Interviewer: The site on this DUF4783 domain-containing protein from Puia dinghuensis is mostly a strand surface, with greasy side chains among acids and bases. How does an antibody Fv cover the first while accommodating the charges?

The target: MVVLTVSFVLVSLRPPLYTVDEITNAIRVGNATELSRYLDSRVDISLPEKTDTYSKIQAEMIIRDFFATNGVQNFLIKHRSSNGGGTEFCVGVLQTRNGDYRTTLFVKQKGDRQLLQELRFQTQ

The starting Fv, numbered sequentially along each chain: VH: QVQLQQPGAELVKPGASVKMSCKASGYTFTDYAMTWVKQRPGQGLEWIGDIAPKRDFPNYNEKFKSKATLTVDTSSSTAYMQLRSLTSEDSAVYYCARSPDVFYPPGYYNGYWGQGTSVTVSS VL: DIVLTQSPVSLAVSLGQRATISCRASESLYFLGVDYLYWYQQKPGQAPKLLIYRASILASGIPARFSGSGSRTDFTLTIHPVEADDVATYYCQQLHDLTQTFGGGTKLEIK

Modelled complex:
Amino acid sequence: MVVLTVSFVLVSLRPPLYTVDEITNAIRVGNATELSRYLDSRVDISLPEKTDTYSKIQAEMIIRDFFATNGVQNFLIKHRSSNGGGTEFCVGVLQTRNGDYRTTLFVKQKGDRQLLQELRFQTQ
Amino acid sequence: QVQLQQPGAELVKPGASVKMSCKASGYTFTDYAMTWVKQRPGQGLEWIGDIAPKRDFPNYNEKFKSKATLTVDTSSSTAYMQLRSLTSEDSAVYYCARSPDVFYPPGYYNGYWGQGTSVTVSS
Amino acid sequence: DIVLTQSPVSLAVSLGQRATISCRASESLYFLGVDYLYWYQQKPGQAPKLLIYRASILASGIPARFSGSGSRTDFTLTIHPVEADDVATYYCQQLHDLTQTFGGGTKLEIK
């Protein structure tokens, strides 16, 4: 009885997870399926060759192909900002076997969730 | 054709606040961010922060987070900066400049500037 | 924060001669094939005016006698030939990670 109480207190020391953390973790490991859980129904995707607004399903397919083609190795956060109302952006570097991409992402509060509105991968 | 209109001068007392405007014309206001820059007399340029109307939240230089508040009014195509708890060190010219939104590669950064607002803090 | 050190603090150059202004960054400004270093001209009572972006690209409407060079941490603004209209203070600026840092400025005078 008492031992279980002590274990509960120790577990509660980890920091809270945010939607941006979940998104950046999915990008870091190249997991388009996990990333898709946070896509809005329409999302702006920019790749070096193409920029458009896509459905959630289309965006997942495009991102999966991009991650697979480039061979994702890591993602490094360089800057992040929040307004405290559920709007956040993040800039980082996606490291791949084909080189590095400047990556920008933007989430907004939509109802009771934060959802990705824009995601960009740029060579410069 | 791009123009950023700022008031010319503000005379204010220590401890007060001042809110200055930067009215934009000649472009789609929501397609760009607005950058704010401080220049004290005889001194160099210092970045305060920027705000993108599309995202409605600012990105601050940490030094200015407790001093400045950046806002926008999309209906009037106007950016605002409020400075609070004014001291003599806040006496400066304050510029607005149009900058790319954070989602675009930095290119022609700060290519269009307002004329500056001269703030004088004196008792 | 990235510190930009300009040199000299001031210089005087004869009309028609070459002015050379240096900007040194405390960290590399190079990212994905681009150096994020910018040059501005400011005359008394006026806003800064963009001269050079991405280290070496001449801004629209700027005379070809202005040029920028350098990479990573060491950058140079060159004015050749110097004209009377070039009397101003010149600033470098970095934009490497969404923060902006300006150099301390270099005042150009005609001797």

Designer: Every structure and binding outcome here is computed, with nothing measured. Initially, heavy F57, heavy F103 and light L98 cover a patch around target F89 and F106, while heavy K54 and R55 pair with target E118.

Interviewer: The first trial is heavy G107E. Is predicted binding diminished?

Designer: No, it is enhanced, and this becomes the current lead. Neither residue at this CDR-H3 position makes steady target contact, so the contacts leave the gain unexplained.

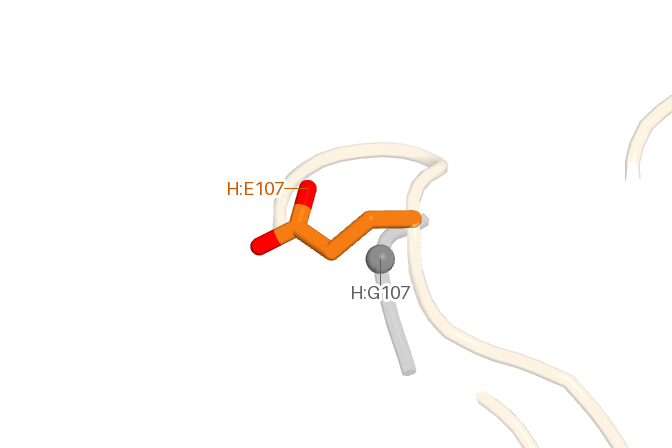
Heavy G107E, with no target residue near enough to draw; close-ups show old side chains gray, new ones orange and target residues blue. Throughout, dashed lines are the polar contacts of just the one model drawn; only those that persist from model to model count as bonds in the text.

Interviewer: Sort heavy R55L with light F31Y: stronger, weaker or unchanged?

Designer: Predicted much weaker. In CDR-H2, heavy R55 lies against target F106 and pairs with E118; in CDR-L1, light F31 touches target K78, V93 and R102. The variant has no reliable pose. Leucine cannot bond to the acid, but either mutation could be responsible.

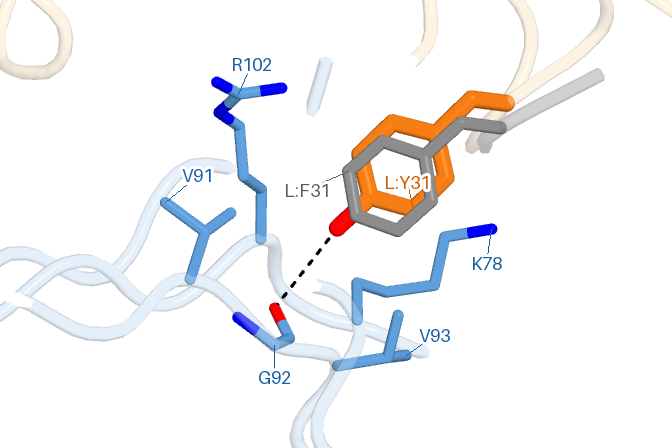
Light F31Y beside target K78, V93 and R102.

Interviewer: Should heavy F57Y, heavy F103Y and light D97N go into affinity maturation together?

Designer: No, they seem to undermine predicted binding severely. Both phenylalanines contact target F106 and its surroundings, and light D97 makes a backbone hydrogen bond to target H79. The variant cannot be placed confidently. Burying new hydroxyls may be costly, though no mutation is isolated.

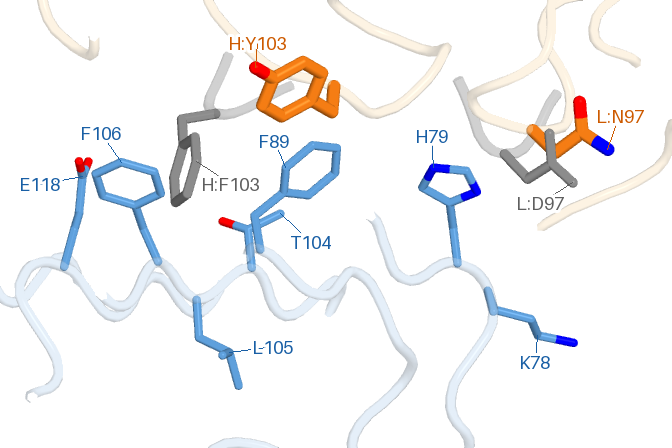
Heavy F103Y and light D97N laid onto the earlier pose, near target H79, F89 and F106.

Interviewer: What affinity change is expected for heavy D31S, D101P and V102F?

Designer: A large decrease, with no dependable pose. Of the three original residues, only V102 holds steady contact, a backbone hydrogen bond to target R102. Adjacent proline and phenylalanine might distort CDR-H3.

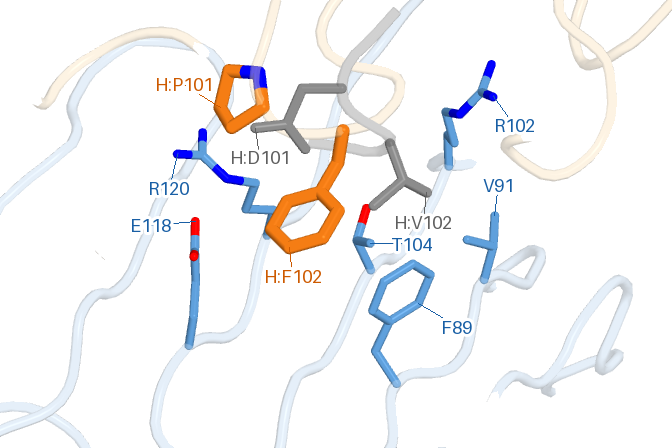
Heavy V102F and D101P near target F89, V91 and R102.

Interviewer: Does heavy V102P alone diminish predicted binding?

Designer: Yes. Proline keeps the backbone bond to target R102 and adds packing on F89, while heavy P105 gains contact with target R102. Those contacts don't explain the decline.

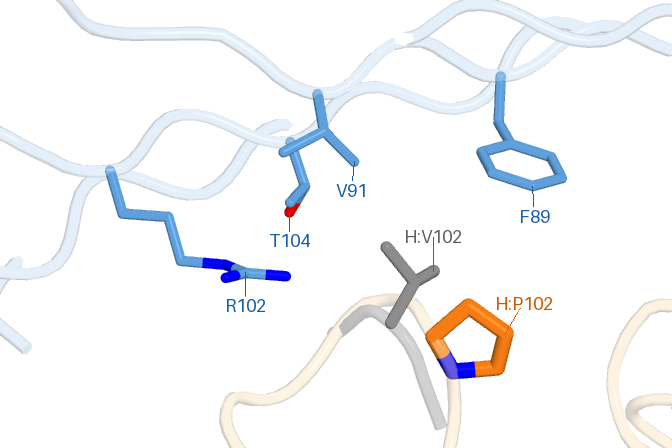
Heavy V102P beside target F89, V91 and R102.

Interviewer: Where does light L98F fall: stronger, weaker or unchanged?

Designer: Essentially unchanged in the prediction, so leucine stays. This CDR-L3 leucine touches target H79, F89 and V91; phenylalanine keeps H79 and V91. Extra bulk apparently buys nothing.

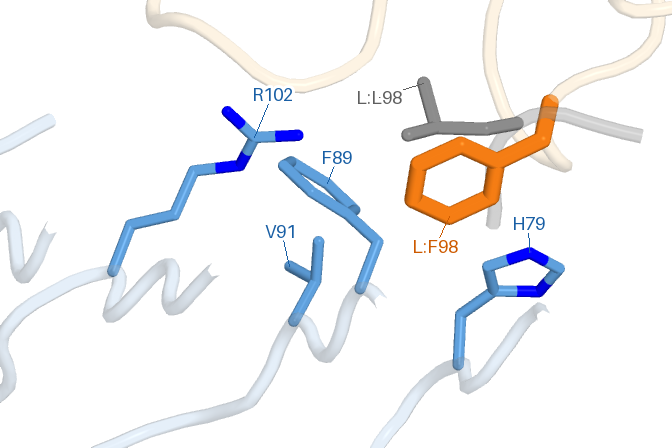
Light L98F near target H79, F89 and V91.

Interviewer: Do heavy A52I and R55Y belong in the maturation round?

Designer: Yes, the pair seems to boost predicted binding and joins the current lead. Position 52 makes no steady target contact either way. Y55 still covers target F106 and replaces the E118 salt bridge with a hydrogen bond, so a positive charge appears dispensable there. Light H96 gains a backbone bond to target H79, while heavy F103 leaves target L105. Neither mutation can claim sole credit.

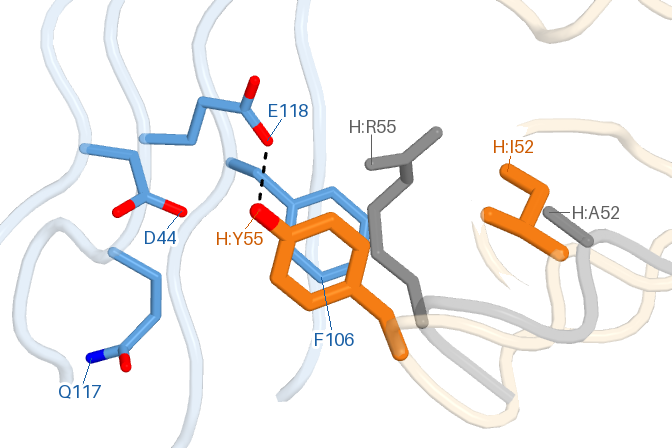
Heavy R55Y and A52I with target D44, F106, Q117 and E118.

Interviewer: What is expected of heavy Y104F, heavy P105G and light H96Y?

Designer: An affinity increase, and all three carry forward. Heavy Y104 only grazes target R102, whereas F104 rests against R120 and makes a backbone bond to Q122. Position 105 trades a faint touch on target Q122 for one on R102. Light Y96 keeps histidine's hydrogen bonds to target K78 and H79 and adds packing on K78. Rings suit the long hydrocarbon stems of lysine and arginine, which may explain the joint gain.

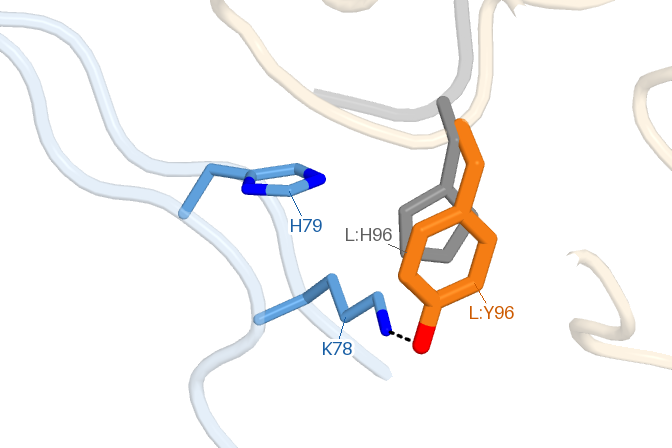
Light H96Y beside target K78 and H79.

Interviewer: Is predicted binding diminished by heavy V102Y, heavy G105P and light Y96H?

Designer: Yes, greatly. Y102 keeps the backbone bond to target R102 but loses valine's packing on H79 and V91. Position 105 still only brushes target R102, and light H96 scarcely reaches K78. Heavy F103 loses target F106 and heavy F104 its Q122 bond, although heavy D101 gains a salt bridge to R120. Two mutations are reversions, so tyrosine's bulk need not be the whole cause.

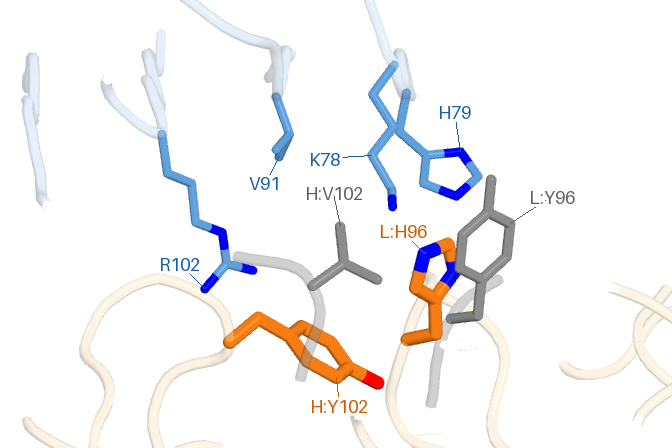
Heavy V102Y and light Y96H near target K78, H79, V91 and R102.

Interviewer: Which bin suits light Y96F with light L98P?

Designer: No real predicted change, and the current lead stands. F96 still lies along target K78 but loses both hydrogen bonds; P98 keeps H79 and loses F89. The heavy chain gains contacts with target K78, H79 and R120 while shedding some with R102, T104 and F106, perhaps an even trade.

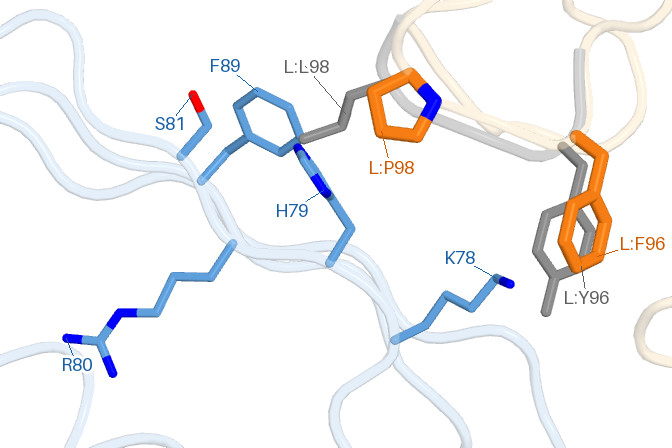
Light L98P and Y96F near target K78, H79 and F89.

Interviewer: Should heavy K54R with light F31M advance?

Designer: No, they seem to undermine predicted binding. Heavy K54 bridges target D44 and E118; arginine keeps only E118 and sits near the like charge of R120. Light M31 retains target V93 but loses K78. Light Y96's packing on K78 and heavy F104's Q122 bond also go, despite new CDR-L1 contacts with target Y101 and Q124. Either mutation could hurt.

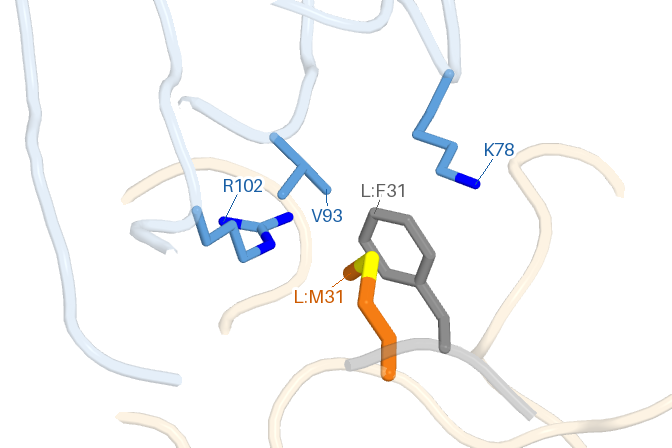
Light F31M near target K78, V93 and R102.

Interviewer: What affinity change is expected for light I57N?

Designer: None to speak of, so it is left out. Neither residue at this CDR-L2 position contacts the target steadily. Elsewhere, backbone bonds to target R102 and Q122 give way to links from heavy D101 to R120 and light Y36 to R102.

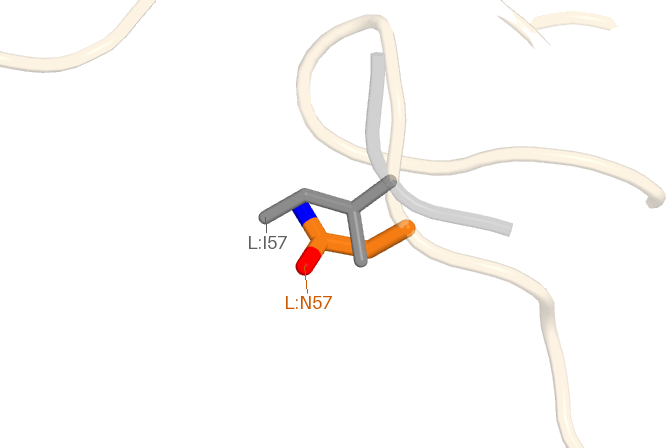
Light I57N, with no target residue near enough to draw.

Interviewer: Do heavy N59S, heavy F103M and light F31T diminish predicted binding?

Designer: Yes, sharply. S59 loses asparagine's hydrogen bond to target S81. Heavy F103 spans target F89, T104, F106 and R120, whereas methionine reaches only H79. Light T31 loses target V93 and merely skims K78. Heavy F57 leaves F106, and the backbone bonds to R102 and Q122 disappear. Removing two broad rings plausibly drives the loss.

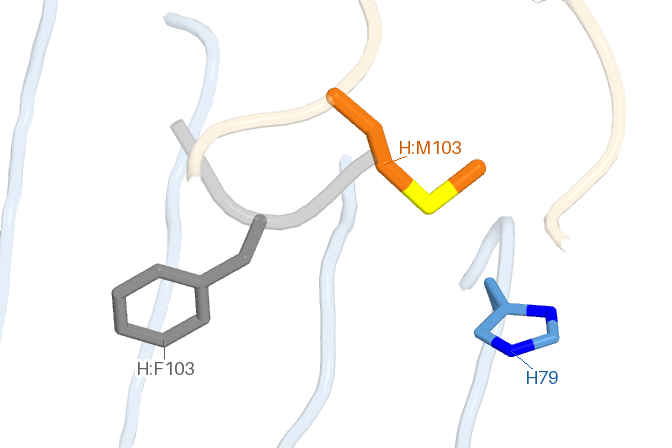
Heavy F103M near target H79, with the old binder laid onto the new pose.

Interviewer: How would you sort heavy V102M with light Y36P?

Designer: Predicted weaker. Methionine gives up valine's steady contacts with target H79, V91 and R102, and light P36 loses tyrosine's faint touch on R102. Heavy F104's Q122 bond goes too. Methionine may fit poorly, or proline may disturb CDR-L1.

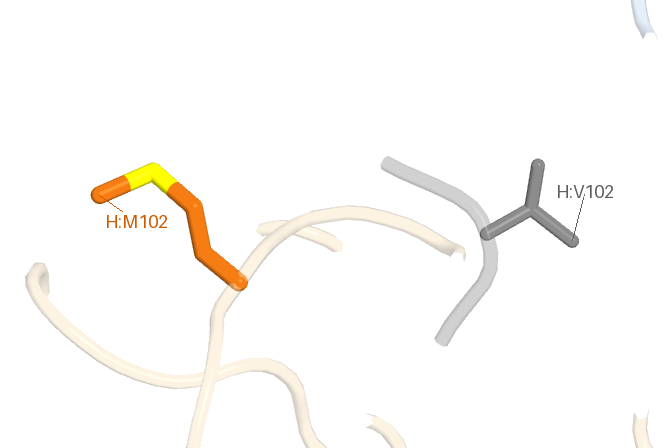
Heavy V102M, with the old binder laid onto the new pose and no target residue near enough to draw.

Interviewer: Should heavy Y55F, light Y96F and light L98M go forward?

Designer: No, predicted binding suffers. Heavy F55 still covers target F106 and Q117 but cannot hydrogen-bond to E118. Light F96 keeps K78 packing and bonds to it through backbone, losing the H79 bond; M98 preserves leucine's contacts. The backbone bonds to target R102 and Q122 vanish. Since Y96F appeared earlier in a neutral pair, suspicion leans toward Y55F, without proof.

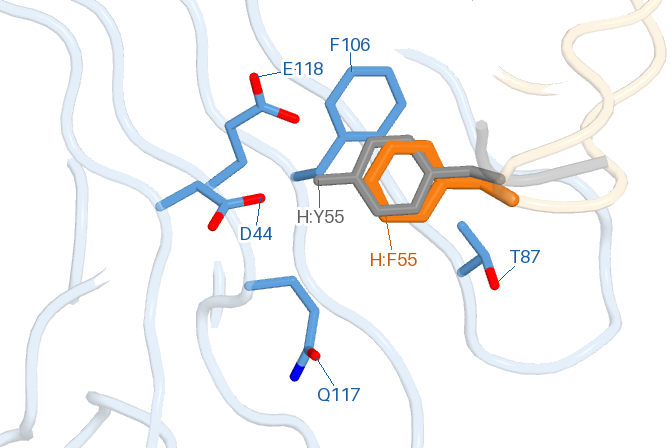
Heavy Y55F near target F106, Q117 and E118.

Interviewer: Which design comes out best overall?

Designer: The one carrying heavy A52I, R55Y, Y104F, P105G and G107E with light H96Y. Its predicted binding is far better than the start's, with moderate confidence in the interface.

Its sequence: VH: QVQLQQPGAELVKPGASVKMSCKASGYTFTDYAMTWVKQRPGQGLEWIGDIIPKYDFPNYNEKFKSKATLTVDTSSSTAYMQLRSLTSEDSAVYYCARSPDVFFGPEYYNGYWGQGTSVTVSS VL: DIVLTQSPVSLAVSLGQRATISCRASESLYFLGVDYLYWYQQKPGQAPKLLIYRASILASGIPARFSGSGSRTDFTLTIHPVEADDVATYYCQQLYDLTQTFGGGTKLEIK

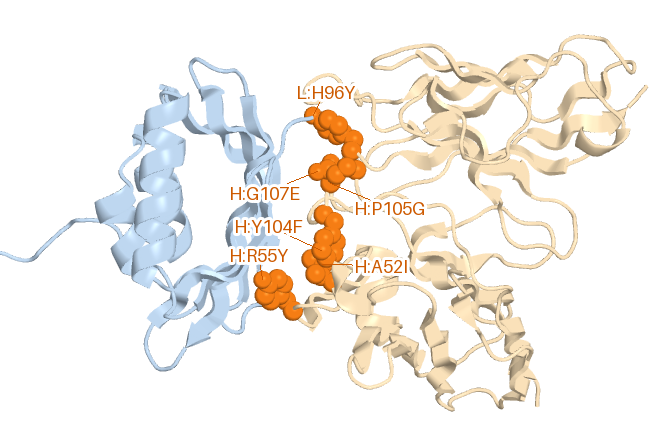
The final complex, target pale blue and binder pale orange, with side chains that differ from the start as orange spheres.

Interviewer: What does this target want from a binder?

Designer: The predictions favor phenylalanines at heavy 57 and 103 over target F89 and F106, and compact valine at heavy 102, its backbone bonded to target R102. Around that core, they favor rings along basic side chains: heavy F104 on target R120, light F31 and Y96 on K78. Heavy K54 and Y55 supply a charge and a hydroxyl for target E118, and heavy N59 bonds to S81. Light 98 tolerates several nonpolar residues.

They disfavor proline at heavy 102. More tentatively, because these mutations come in groups, avoid larger residues there, hydroxyls on the core phenylalanines, loss of the rings at heavy 103 or light 31, arginine at heavy 54, and a heavy 55 that cannot bond to target E118.